Fitting a nanobody to a helical bacterial protein

The site on this DUF3077 domain-containing protein from Escherichia marmotae mixes hydrophobic side chains with acids and bases along helices. A binder must cover the greasy patches without stranding charged groups away from water or a partner.

Target: MCNKNTPDAAAEAIKTLMHALIDINYTAGLAKNKKDAVFTSSVLESIQIIAEHALNKSQNILIADVQEVHHA

Starting nanobody: QVQLQESGGGLVQPGGSLRLSCAASGDIFSILMAGWYRQAPGHQRELVAVKGARGNENYTESVKGRFTISRDNARKMVYLQMNSLKPEDTAVYYCNALIKGRIGGSYRAGEYWGQGTQVTVSS

Structure prediction before any mutation:
């Protein structure tokens, strides 16, 4: 019996990365519209954080899926 | 819904101090960036200070050494400590933040503004 309601790890990782790209695009747009150098510097930090979090989360999802551990 | 609410404004004499607070509420994953803007009558809104999630701080030149932005991530609070206040600092101060908050079924980055708090510095 195939349970199609259970998401696989690859789909979850892709969703995580796609959401990060959406947020990065939004955040970059704010910097272009405001044209303030101080604001722009802080926006770049925010973009790095969004990207790093998504990469770490997607990697953890994929690593957990590969590692099948049964403990007694 | 994510909301920002300022408090702590008021009337103060030149040379005095005030501490502004901004409370973020709603279903919030993280505050990516927070800051303060101000607007005096007849002037454009201007950036005062901004602080990133990793602690980078930037200030407009006219407030450097007098104002300090800080954050309490656990309480979702943003603060502006204003020392050595001058009449030129008189303005409505607005909290601004880039917040990853719940929109529909997922968390999304969005820009949010408070409604402002009045700071008046007069002799």

All structures and changes in binding here are computed predictions, with nothing measured. Numbering is sequential along each chain, and edits always concern the nanobody.

Initially, CDR1 meets target F39, S46, I50 and H53, CDR2 lies near target S42 and E45, and CDR3 reaches target D23, Y26 and K34.

1. Q: What does L98->V + S106->N do in CDR3? A: It underperforms the starting design in silico. Position 98 trades target Y26 and T27 for L30, while N106 settles against target H19. The shorter valine may cost more than the asparagine adds.

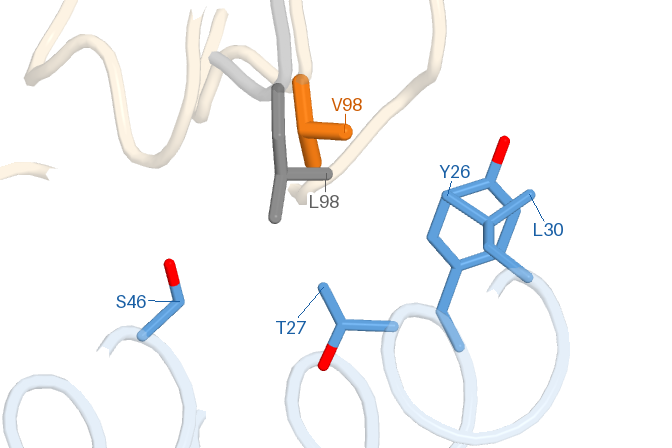
L98->V near target Y26, T27 and L30, with the old side chain gray, the new orange and the target blue. Only one of the repeated predictions is pictured each time, with dashes for its possible hydrogen bonds; the text goes by what most predictions agree on, which may be fewer bonds.

2. Q: How does V50->I + R108->H fare? A: Predicted binding is essentially unchanged. In CDR2, isoleucine adds target F39 to valine's S42 contact. CDR3 residue 108 stays peripheral, and binder L32 loses its backbone hydrogen bond to target S46, possibly offsetting any gain.

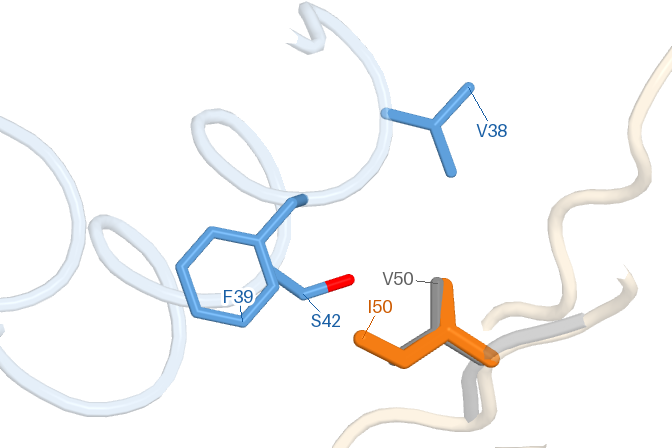
V50->I with target V38, F39 and S42.

3. Q: What follows from F29->N + L32->K in CDR1? A: The pair is predicted to impair binding severely. F29 rests on target H53 and L32 on target I50, but the variant has no reliable placement. Polar replacements probably cover these surfaces poorly.

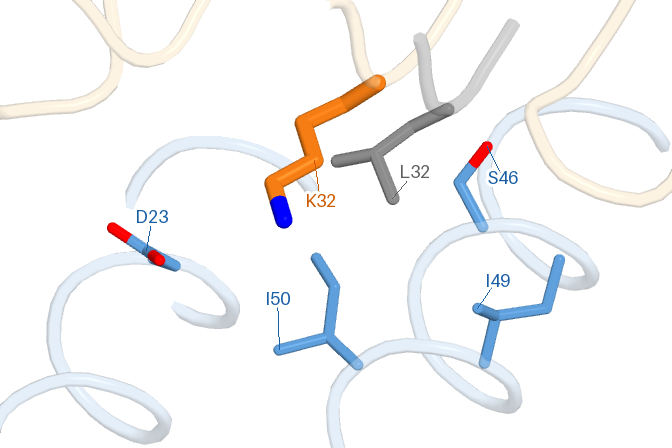
L32->K with target D23, S46, I49 and I50.

4. Q: And L32->N + R108->Y? A: This falls far below the running best in silico. Its docking is uncertain. Since R108 only grazes target I22 and D23, losing leucine's hydrophobic contact with target I50 is the likelier cause.

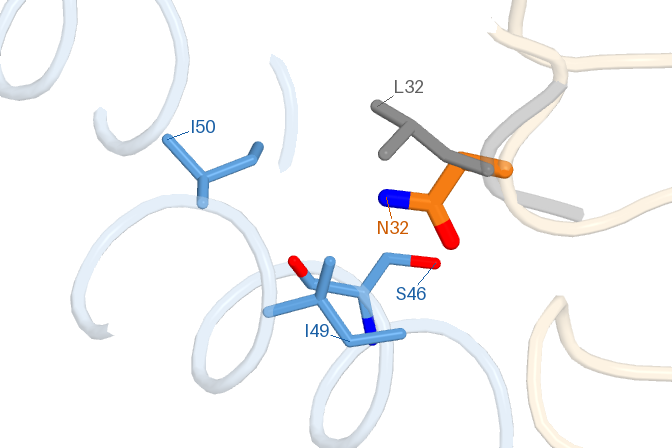
L32->N, overlaid on the earlier pose, with target S46, I49 and I50.

5. Q: What happens with G52->I + N56->Q in CDR2? A: Predicted binding suffers heavily. Both original residues skim target E45, and no dependable complex emerges with the larger ones. Isoleucine may crowd the loop or forbid a bend that glycine allows.

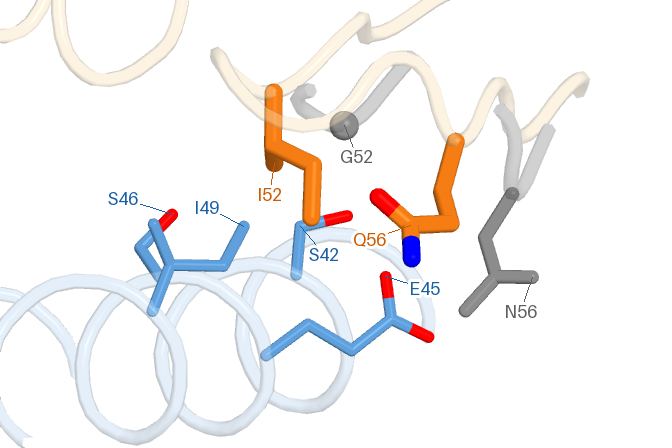
G52->I + N56->Q with target S42, E45, S46 and I49.

6. Q: What about S106->H + G110->L in CDR3? A: It outperforms the starting design in silico and becomes the running best. Two glancing contacts fill out: H106 lies against target H19, and L110 against target Y26. Covering these rings plausibly helps, though the credit cannot be divided.

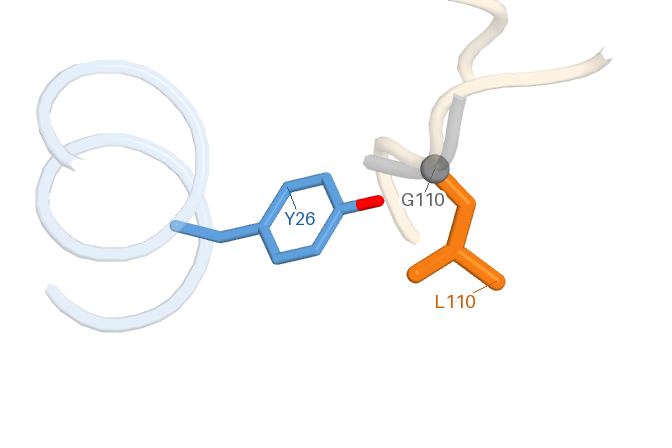
G110->L beside target Y26.

7. Q: How does CDR2 take V50->D + A53->D? A: The edits are predicted to impair binding greatly. Previously V50 lies near target S42 and A53's backbone hydrogen-bonds to target E45; now the pose is unresolved. Added acids may be repelled by that glutamate.

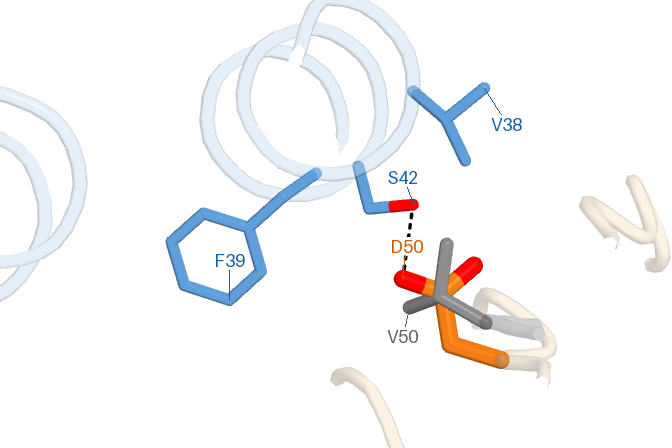
V50->D with target V38, F39 and S42.

8. Q: What comes of Y59->H + L98->A? A: It underperforms badly in silico. CDR2 residue 59 still only brushes target V38, but position 98 moves from target T27 to L30 as the whole nanobody shifts. Binder L32 leaves target I50, M33 leaves target F39, and R54 loses its salt bridge to target E52. New contacts apparently cannot compensate, suggesting leucine's bulk helps seat the binder.

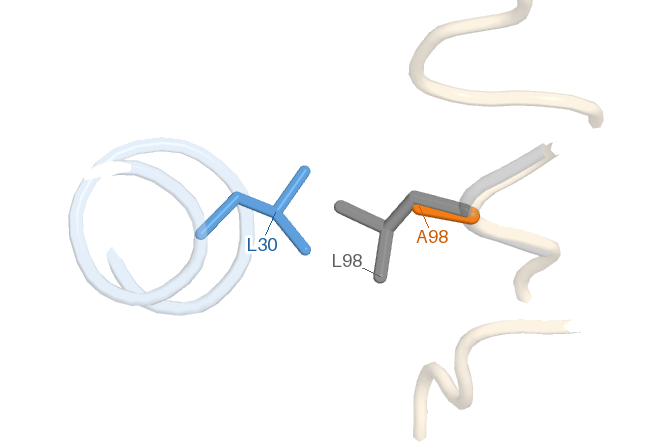
L98->A near target L30, with the old binder overlaid on the new pose.

9. Q: Where does A53->L + A109->V lead? A: It is predicted to improve binding and is carried forward. In CDR2, L53 reaches target I49. In CDR3, V109 keeps alanine's backbone hydrogen bond to target D23 and adds target I50. Covering both isoleucines seems to outweigh binder L98 losing target T27.

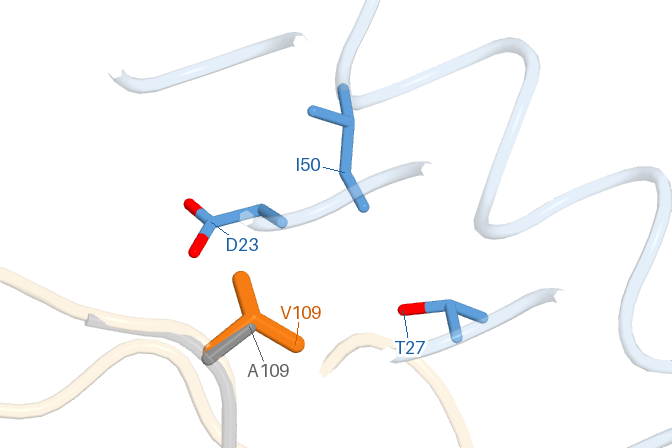
A109->V with target D23, T27 and I50.

10. Q: What is the effect of R54->F + R108->Y? A: The variant greatly underperforms the running best in silico. R54 forms a salt bridge with target E52, and R108 by now forms one with target D23. Aromatic rings can replace neither, which may explain why no convincing pose appears.

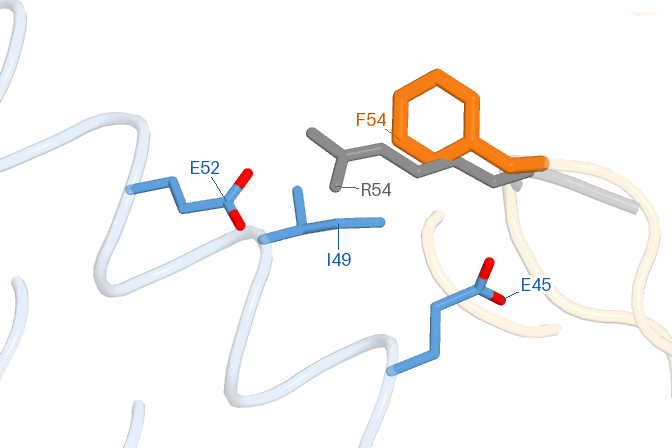
R54->F, overlaid on the earlier pose, with target E45, I49 and E52.

11. Q: How about G105->P + L110->R in CDR3? A: The two designs are about level in silico. Position 105 makes no lasting contact either way, and R110 still leans on target Y26, perhaps through its hydrocarbon stem. Binder R108 exchanges its salt bridge for a hydrogen bond to target H19.

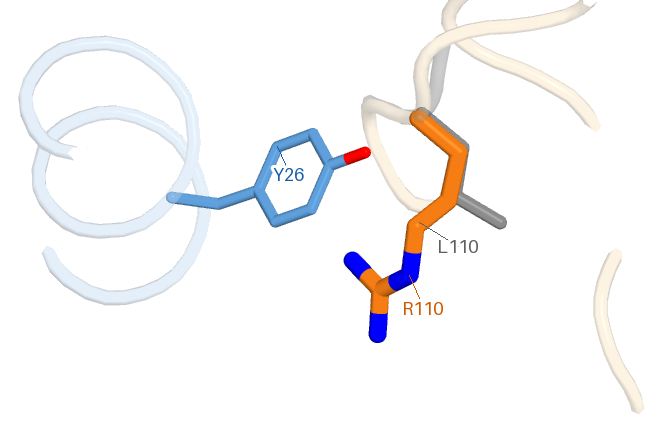
L110->R beside target Y26.

12. Q: What does CDR3 make of K100->H + R108->F? A: A steep drop in binding is predicted. K100 only grazes target H53, whereas R108 pairs with target D23. The variant cannot be placed reliably, possibly because both positive charges near that acid are gone.

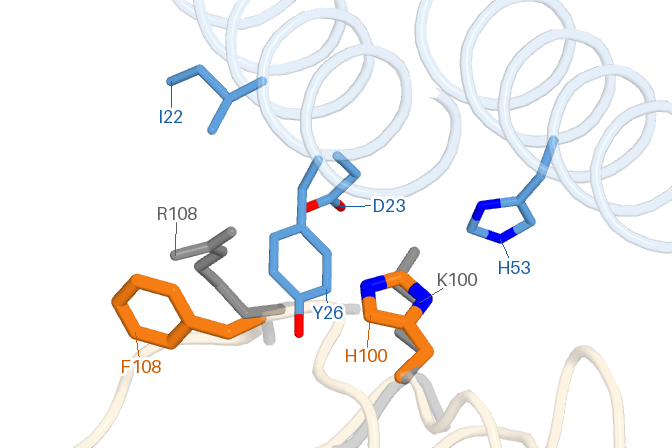
K100->H + R108->F with target I22, D23, Y26 and H53.

13. Q: And G52->R + K100->D? A: This is predicted to impair binding sharply. The old residues lightly touch target E45 and H53, respectively; the new ones have no trustworthy pose. Arginine may not fit the glycine's space, or aspartate may be unwelcome near target D23.

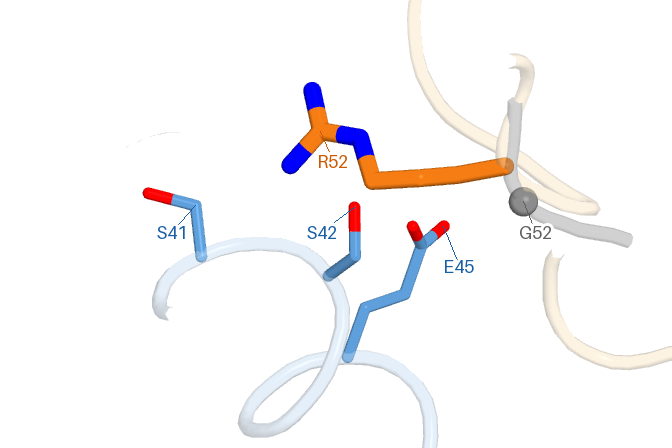
G52->R with target S41, S42 and E45.

14. Q: What results from N56->T + G105->D? A: The pair outperforms the running best in silico and replaces it. Where asparagine skims target S42 and E45, T56 nestles against both and hydrogen-bonds to E45 through backbone and side chain. D105 has no steady contact, so threonine is the likelier contributor.

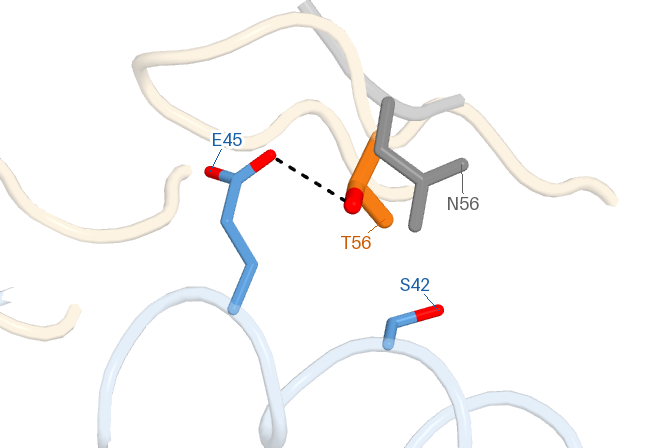
N56->T with target S42 and E45.

15. Q: How does V50->Y + L110->A compare? A: It is predicted to impair binding. Y50 reaches target F39, but A110 nearly lets go of target Y26. Binder T56 loses target S42 and its backbone bond to E45, and V109 loses target I50. Either tyrosine's bulk or alanine's short reach could be responsible.

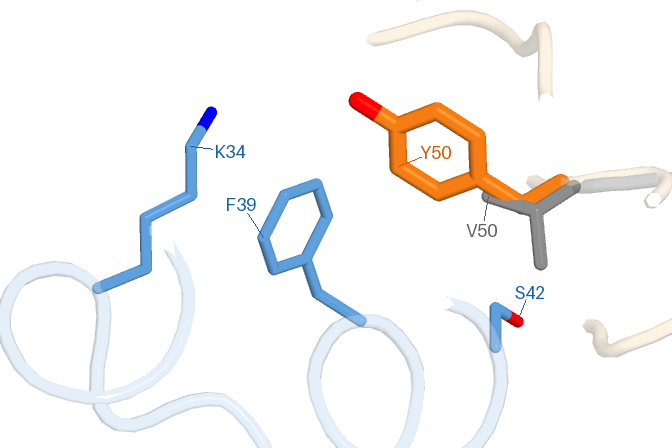
V50->Y with target K34, F39 and S42.

16. Q: What does F29->Y + H106->L bring? A: Predicted binding holds roughly steady. Y29 loses steady contact with target H53, and L106 only brushes target H19, suggesting that neither contact is essential.

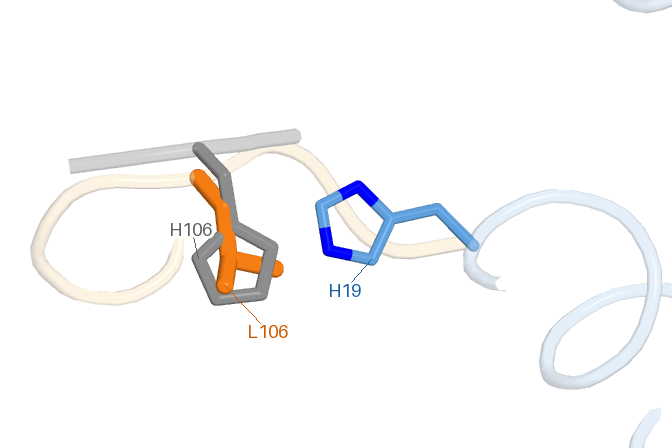
H106->L beside target H19.

17. Q: What follows G55->F + N58->E in CDR2? A: The variant underperforms by a wide margin in silico. F55 keeps the backbone bond to target E45, but E58 gives up asparagine's hydrogen bond to target S42 and lies against hydrophobic V38. Binder R54 also loses its packing against E45. A poorly placed charge or a strained loop could be the cause.

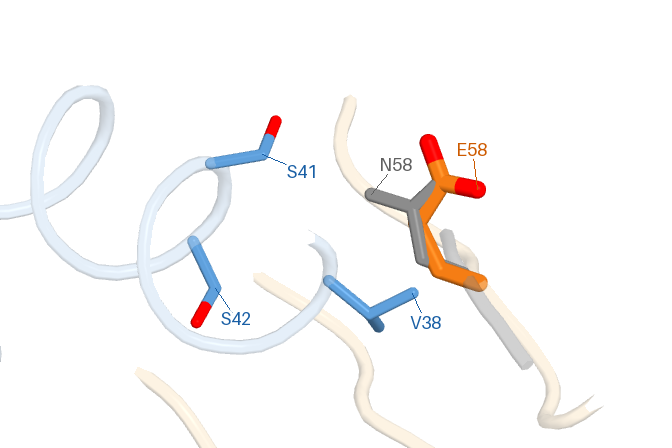
N58->E with target V38, S41 and S42.

The overall best comes from trial 14 and far outperforms the start in silico, with a confidently modelled interface. It carries A53->L + N56->T + G105->D + S106->H + A109->V + G110->L.

Final nanobody: QVQLQESGGGLVQPGGSLRLSCAASGDIFSILMAGWYRQAPGHQRELVAVKGLRGTENYTESVKGRFTISRDNARKMVYLQMNSLKPEDTAVYYCNALIKGRIGDHYRVLEYWGQGTQVTVSS

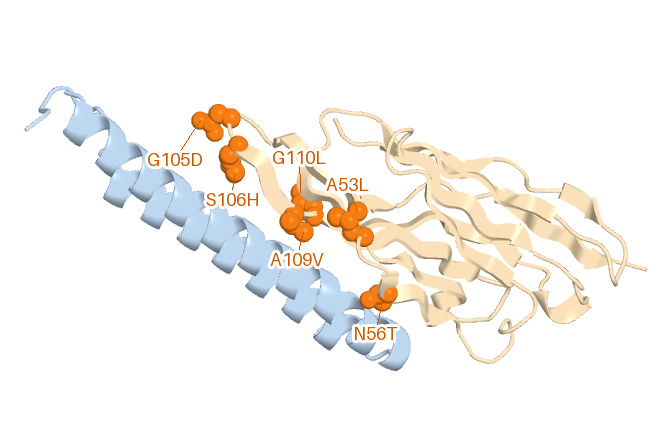
The final complex, with the target pale blue, the nanobody pale orange and changed side chains as orange spheres.

What does this target want? The predictions favor hydrophobic side chains at binder positions 32, 53 and 109 over target I49 and I50, and leucine or arginine at 110 against target Y26. Around them, they favor polar partners: T56 and the CDR2 backbone for target E45, N58 for target S42, R54 for target E52, R108 for target D23, and Y37 and E111 for target K34. Binder M33 and L47 cover target F39 throughout the gains, though neither is varied.

Because edits come in pairs, the cautions are inferences. The predictions disfavor polar residues at binder position 32, shrinking L98, enlarging G52 or G55, adding acids to CDR2, and putting phenylalanine or tyrosine in place of R54 or R108.